A single histidine, the only one in the target's sequence, sits on a helix with two lysines nearby and a run of hydrophobic side chains around it. That helix is the middle of our site. The target is a DUF6968 domain-containing protein from Dyella, possibly just one domain of it, and the binder is a 74-residue, three-helix minibinder. Every structure and every effect on binding here is a prediction model's guess, presumably a reasonable one, and none is measured.

Here is the target: MIPMNPDQIDVVIARRTFQVKGGREAELIIGAPQPFTDGDYFRPFQVTGLGDARVYYAGGVDAYQALILALKKITIHLLTLPEVVNGEVQWLDGSEPNLGLLASP

And here is the starting binder: MSKEKEKKIEKLIEKALKAIIKYLDEQFGKPYDKGYTYTYADAVEIAMDRIKELRKNPGSEKLLKKLIKLFKSL

The predicted pose of the binder on its target:
Amino acid sequence: MIPMNPDQIDVVIARRTFQVKGGREAELIIGAPQPFTDGDYFRPFQVTGLGDARVYYAGGVDAYQALILALKKITIHLLTLPEVVNGEVQWLDGSEPNLGLLASP
Amino acid sequence: MSKEKEKKIEKLIEKALKAIIKYLDEQFGKPYDKGYTYTYADAVEIAMDRIKELRKNPGSEKLLKKLIKLFKSL
């Protein structure tokens, strides 16, 4: 069973803060994996301050695969945001390409 | 919006989706299991929803071109 979309992630294992044009901030939050009924795992992540702030999930046969697939899905989730496409979002000082996300070199 | 401008935007939408799917295929690459299948399908849905939102924005042509360029460079 895929978990319902709660308002926030209860158990946070990683965060990253982005600077958004106009002095705003956005935050990527990655949560602990959640097992579901057939033995697969789901890894929740959420972006606040941009987009819809919903909790999204990546699935995998174990918690490791769910993490890897979550990182790949996070890249799509963030790099397709209009603010990111328009160059309005930075991580750190903006020197890292693609917000420092997991992407092809 | 004129018919010619609308047709141009539709072509850009198709190109943007193709670029993103090509990137997803490269990243996921292997035969899918249940977790892969769910994650891949939802990533495609996210991309489609984001392209739909870009179309609604002023300057959608420029944004779609930027999206295509970004994903082709990955």

The binder's first helix lies against target Leu69, Lys72 and Ile76. Its second runs past target Lys73 to the histidine, His77, and its third covers target Leu79, Thr80 and Val85. All mutations are in the binder, and each design is built on and compared with the best so far, the incumbent.

## Design 1: position 54

We begin with p.Leu54Met, which outperforms the starting binder in silico and becomes the incumbent. Leu54, on the second helix, rests against target Pro82, whereas methionine only grazes target Thr80 and Val85. Meanwhile binder Leu63 shifts from target Asn86 to Pro82. The benefit may come from this repacking, which gives Leu63 a more hydrophobic partner.

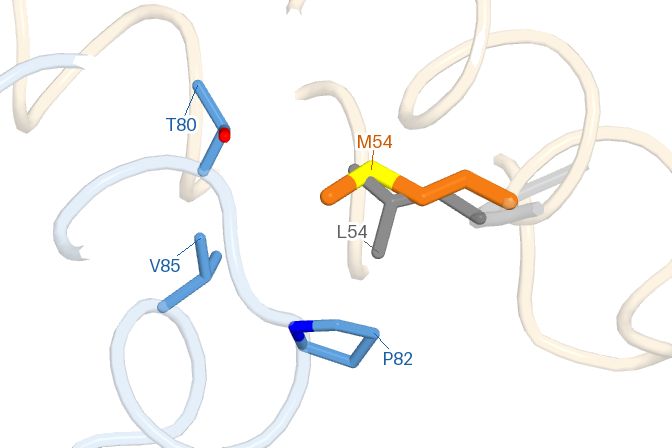
The mutation p.Leu54Met near target Thr80, Pro82 and Val85, with the old side chain gray, the new one orange and target residues blue. Dashes in these pictures mark polar contacts in a single prediction; only those that persist from model to model count as bonds in the text.

## Design 2: positions 47 and 50

Next come p.Ala47Met and p.Arg50Gln, and the model finds this binder far less likely to bind. In the incumbent, Ala47 just brushes target Ile76, while Arg50 hydrogen-bonds to target Thr80 and the His77 backbone and lies against Leu81. The mutant cannot be placed reliably. Glutamine may be too short, or methionine too bulky; we cannot separate the two.

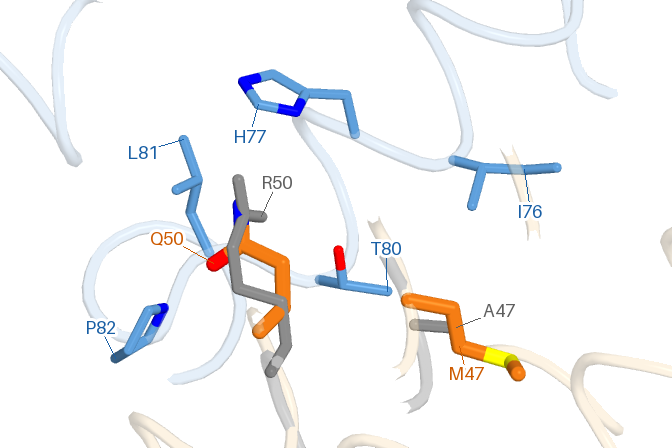
The mutations p.Arg50Gln and p.Ala47Met beside target Ile76, His77, Thr80 and Leu81.

## Design 3: position 50

On its own, p.Arg50Ile underperforms severely in silico. Again there is no trustworthy bound structure. Isoleucine's side chain cannot donate hydrogen bonds, so the likely problem is losing arginine's polar links to target His77 and Thr80.

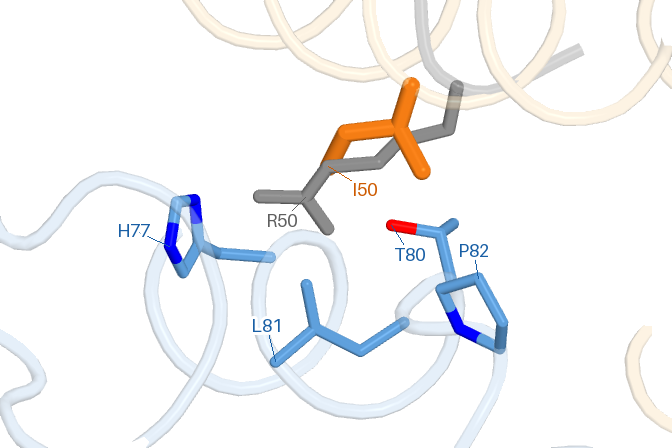
The mutation p.Arg50Ile facing target His77, Thr80 and Leu81.

## Design 4: positions 47 and 66

With p.Ala47Leu and p.Lys66Leu, binding is much less likely, by the model. No dependable complex emerges. Leucine cannot reproduce the hydrogen bond from binder Lys66 to target Asn86. And both enlargements of binder Ala47 accompany a lost pose, hinting at little room near target Ile76, although neither is tested alone.

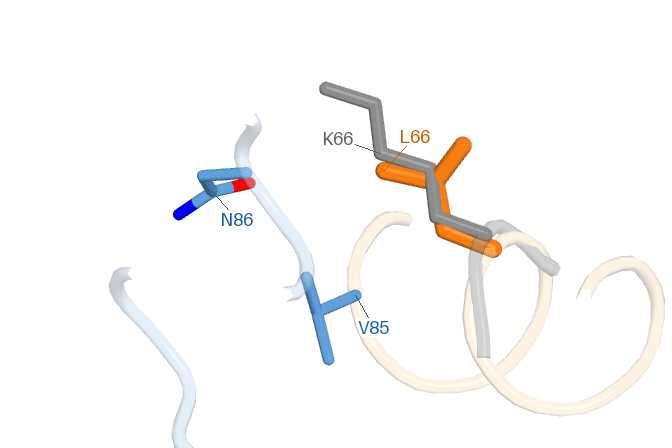
The mutation p.Lys66Leu near target Val85 and Asn86.

## Design 5: positions 24 and 66

Combining p.Leu24Tyr with p.Lys66Arg gives a design that underperforms by a wide margin in silico. Tyrosine touches target Ile76, as leucine does, and arginine still hydrogen-bonds to target Asn86, now through that residue's backbone. Binder Gln27 even adds contact with target Ser104. These contacts do not explain the drop.

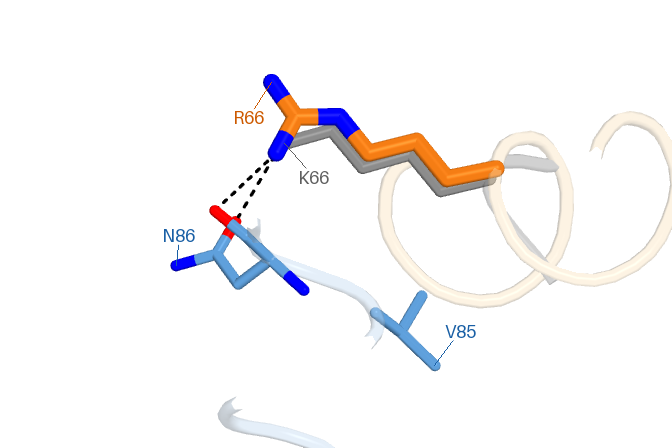
The mutation p.Lys66Arg beside target Val85 and Asn86.

## Design 6: position 43

Now take p.Ala43Ser. By the model it is more likely to bind, so we carry it forward. Alanine and serine both make only glancing contact with target Lys73 and Ile76. A small polar group is plausible beside a lysine, but no new hydrogen bond appears, and the gain remains unexplained.

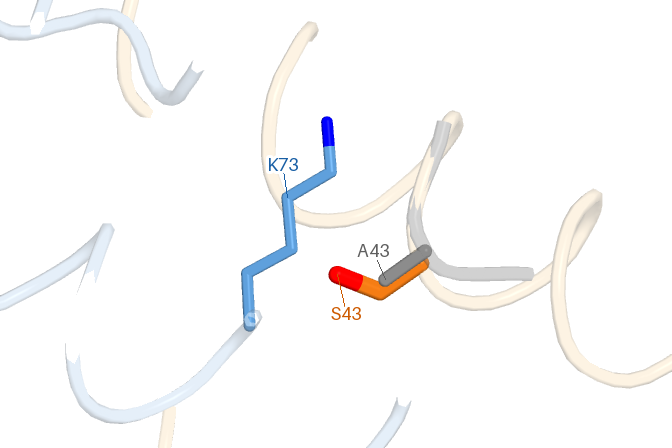
The mutation p.Ala43Ser next to target Lys73.

## Design 7: positions 26 and 38

The pair p.Glu26Arg and p.Tyr38Gln outperforms the incumbent in silico and replaces it. Position 26 has no lasting target contact in either form. Tyr38 skims target Tyr57, Gly59 and Lys73, and glutamine gives that up.

Elsewhere, binder Tyr36 meets target Gln65 and binder Ser43 settles against target Ile76. Binder Tyr23 and Leu24 leave Ile76, and Tyr23 loses a hydrogen bond to target Ala103. The effect may be indirect, and neither mutation can claim it alone.

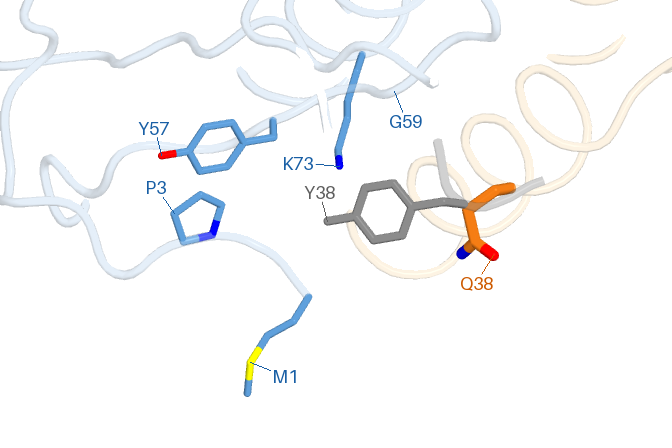
The mutation p.Tyr38Gln near target Tyr57, Gly59 and Lys73.

## Design 8: positions 33 and 70

Here we have p.Asp33Ser with p.Leu70Trp, and the model rates binding far less likely. Binder Asp33, in a loop, hydrogen-bonds to target Gln65; serine loses that bond. On the third helix, tryptophan keeps leucine's contact with target Leu79 and trades Pro97 for Val84, Val85 and a hydrogen bond to Asn98. But binder Leu63 and Leu74 let go of target Pro82 and Asn98, respectively. The big ring may displace its neighbors, or the lost loop bond may matter more.

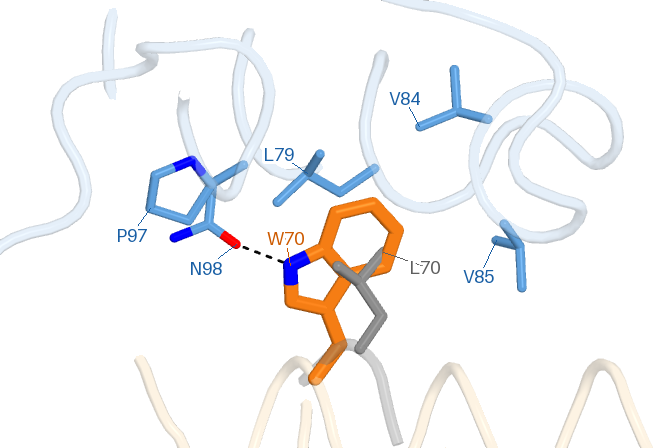
The mutation p.Leu70Trp among target Leu79, Val84, Val85, Pro97 and Asn98.

## Design 9: positions 37 and 70

In silico, p.Thr37Lys plus p.Leu70Ile performs about level with the incumbent, which stays. Neither residue at 37 engages the target steadily. Isoleucine exchanges target Leu79 and Pro97 for Val85, while binder Tyr23 and Leu24 return to target Ile76. This hydrophobic patch seems to accept another aliphatic side chain of the same size.

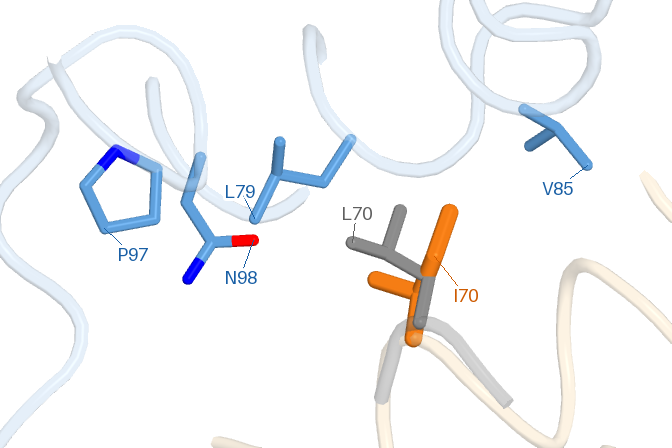
The mutation p.Leu70Ile near target Leu79, Val85 and Pro97.

## Design 10: position 50

What about p.Arg50Lys? It is less likely to bind, by the model. Lysine keeps the charge and still touches target Thr80, but loses the hydrogen bonds to His77 and Thr80 and the contact with Leu81. So charge alone appears insufficient. Arginine's longer reach and broad guanidinium group, which can donate in several directions, probably suit this spot.

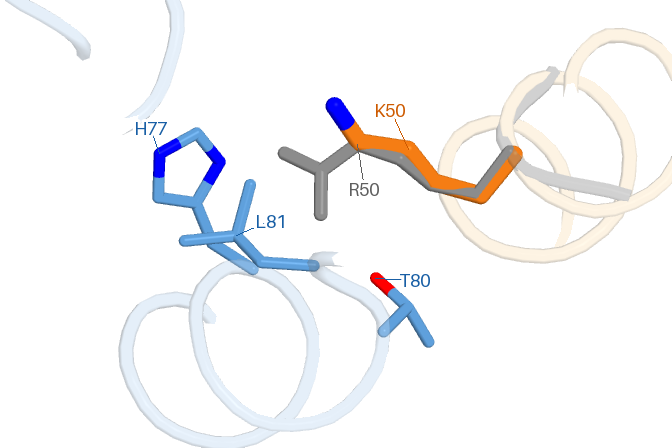
The mutation p.Arg50Lys opposite target His77, Thr80 and Leu81.

## Design 11: positions 33 and 36

Together, p.Asp33Thr and p.Tyr36Glu outperform the incumbent in silico, and both are kept. Threonine preserves the hydrogen bond to target Gln65 and adds contact with Val61, presumably through its methyl group. Tyr36 simply leans on target Gln65 and Leu69; glutamate hydrogen-bonds to the first and still touches the second. Binder Tyr23 and Leu24 also regain target Ile76. Better polar pairing around Gln65 is a reasonable explanation, though we cannot divide the credit.

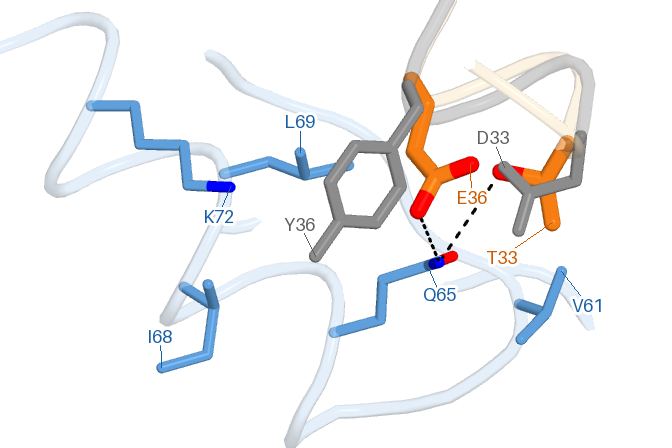
The mutations p.Tyr36Glu and p.Asp33Thr around target Val61, Gln65 and Leu69.

## Design 12: position 66

This time p.Lys66Arg comes alone, and the model finds it about as likely to bind as the incumbent. Arginine lies along target Val85 and Asn86 without lysine's hydrogen bond to Asn86, so that bond looks dispensable. This also shifts suspicion in design 5 toward p.Leu24Tyr, although the backgrounds differ.

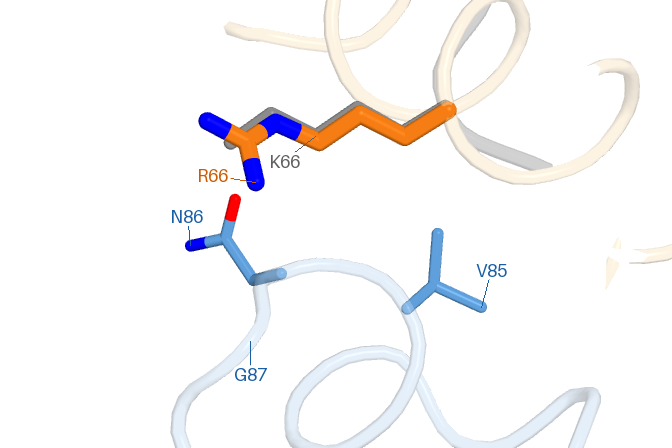
The mutation p.Lys66Arg alongside target Val85, Asn86 and Gly87.

## Design 13: position 27

Trimming a side chain with p.Gln27Ala leaves performance in silico essentially unchanged. Alanine loses glutamine's packing against target Lys72 and its hydrogen bond to the target Ala103 backbone. The bond from the binder's own backbone to Lys72 survives, since it needs no side chain. Glutamine's extra contacts apparently add little, but the incumbent keeps it.

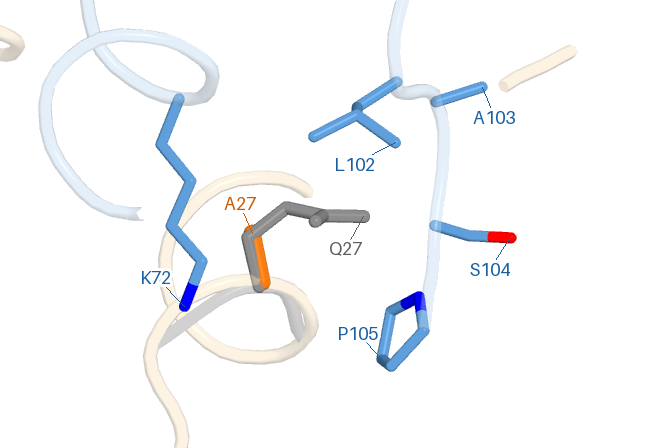
The mutation p.Gln27Ala near target Lys72 and Ala103.

## Design 14: positions 28 and 39

We introduce two leucines, p.Phe28Leu and p.Thr39Leu, and the design underperforms in silico. Phenylalanine sits firmly against target Leu69 and Lys72, which leucine scarcely reaches. At 39, leucine keeps threonine's contact with target Leu69 and adds Lys73. Losing the aromatic ring's coverage is a plausible cause, though crowding at 39 is possible too.

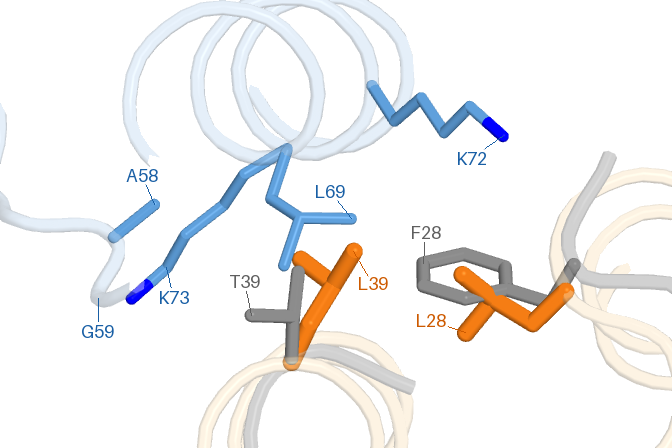
The mutations p.Thr39Leu and p.Phe28Leu by target Leu69, Lys72 and Lys73.

## Design 15: position 63

With p.Leu63Tyr, the modelled likelihood of binding hardly moves, and the incumbent stands. Tyrosine covers target Pro82 and Val85, like leucine, and adds a hydrogen bond to the Thr80 backbone. However, binder Arg50 loses its bond to the target His77 side chain, and binder Lys66 its bond to target Asn86. Gains and losses may cancel.

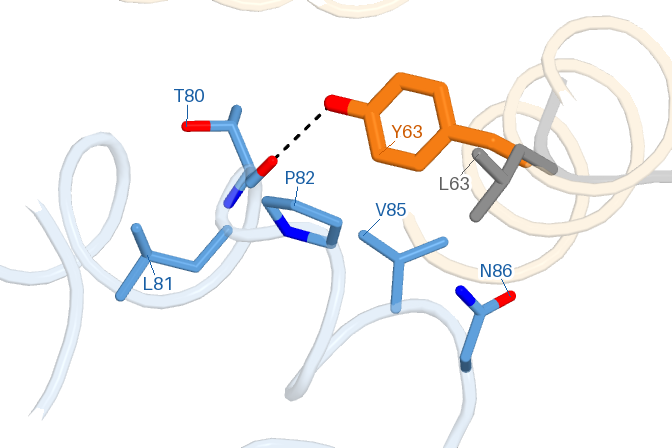
The mutation p.Leu63Tyr against target Thr80, Pro82 and Val85.

## Design 16: positions 42 and 63

A binder carrying p.Asp42Tyr and p.Leu63Ala is much less likely to bind, by the model. Tyrosine still touches target Lys73 but cannot form aspartate's salt bridge. Alanine loses target Pro82 and only brushes Val85, and the bond from binder Lys66 to target Asn86 disappears. An ion pair and a hydrophobic cover vanish together, and either could be responsible.

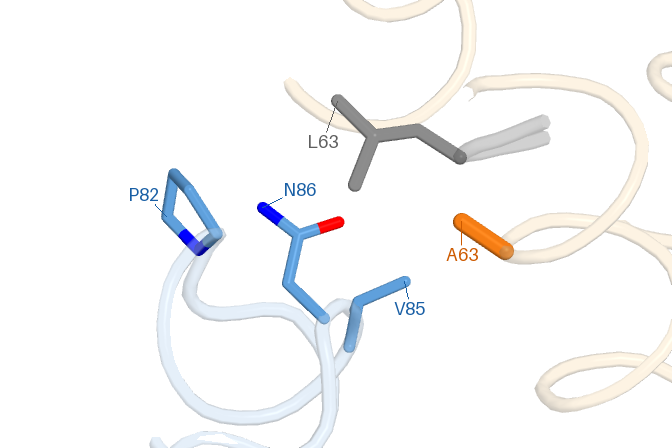
The mutation p.Leu63Ala near target Pro82, Val85 and Asn86.

## Design 17: positions 37 and 42

Pairing p.Thr37Lys with p.Asp42Glu produces a near tie in silico, so neither is adopted. Position 37 again has no persistent target contact. Glutamate loses aspartate's close packing against target Lys73 but retains the salt bridge, suggesting that charge matters more here than exact length.

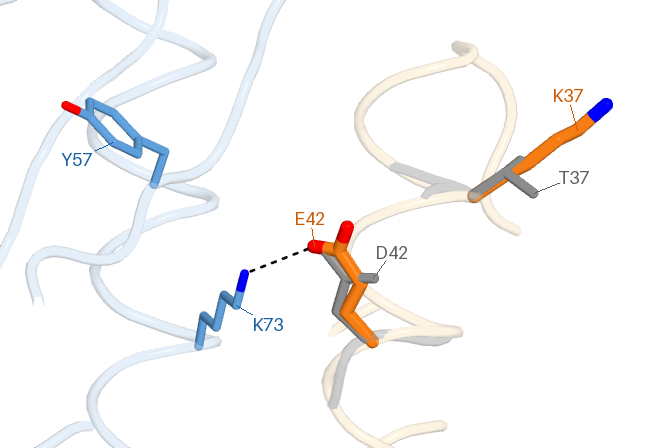
The mutations p.Asp42Glu and p.Thr37Lys, shown with target Tyr57 and Lys73.

## Design 18: position 63

By the model, p.Leu63Met is neither appreciably more nor less likely to bind. Methionine keeps target Pro82 and swaps Val85 for Asn86, while binder Lys66 loses its hydrogen bond to that asparagine. Leucine, tyrosine and methionine all seem large enough to cover the proline, and leucine stays.

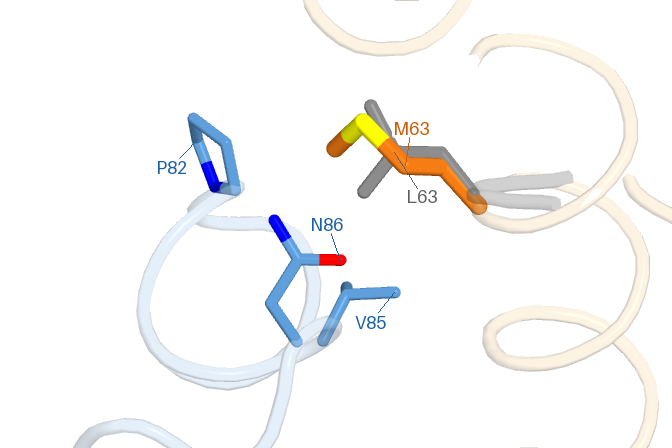
The mutation p.Leu63Met beside target Pro82, Val85 and Asn86.

## What the target asks of a binder

The best design overall is design 11, carrying p.Glu26Arg, p.Asp33Thr, p.Tyr36Glu, p.Tyr38Gln, p.Ala43Ser and p.Leu54Met. It far outperforms the starting binder in silico, and its interface is predicted with confidence.

Here is its sequence: MSKEKEKKIEKLIEKALKAIIKYLDRQFGKPYTKGETQTYADSVEIAMDRIKEMRKNPGSEKLLKKLIKLFKSL

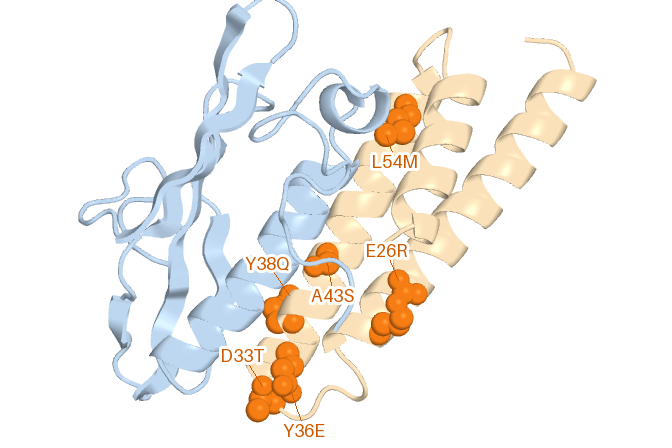
The final complex, with the target pale blue, the binder pale orange and side chains that differ from the start as orange spheres.

Above all, the predictions favor arginine at binder position 50, hydrogen-bonding to target His77 and Thr80. They also favor an acid at 42 for target Lys73, and hydrogen-bonding partners for target Gln65, here threonine at 33 and glutamate at 36.

Around those polar links, they favor hydrophobic cover: phenylalanine at binder 28 over target Leu69 and Lys72, a sizeable side chain at 63 over target Pro82, and leucine or isoleucine at 70. Binder Tyr23, Ile46, Leu67 and Phe71 complete the cover from target Ile76 to Val85, though none is varied. Serine at 43 and methionine at 54 each help in the model, for less obvious reasons, while the side chains at 27 and 37 seem to matter little.

The clearest thing to avoid is replacing binder Arg50, even with lysine. On the weaker evidence of paired mutations, the predictions also disfavor extra bulk at binder 24, 47 and 70, smaller side chains at 28 and 63, and removing the charge at 42.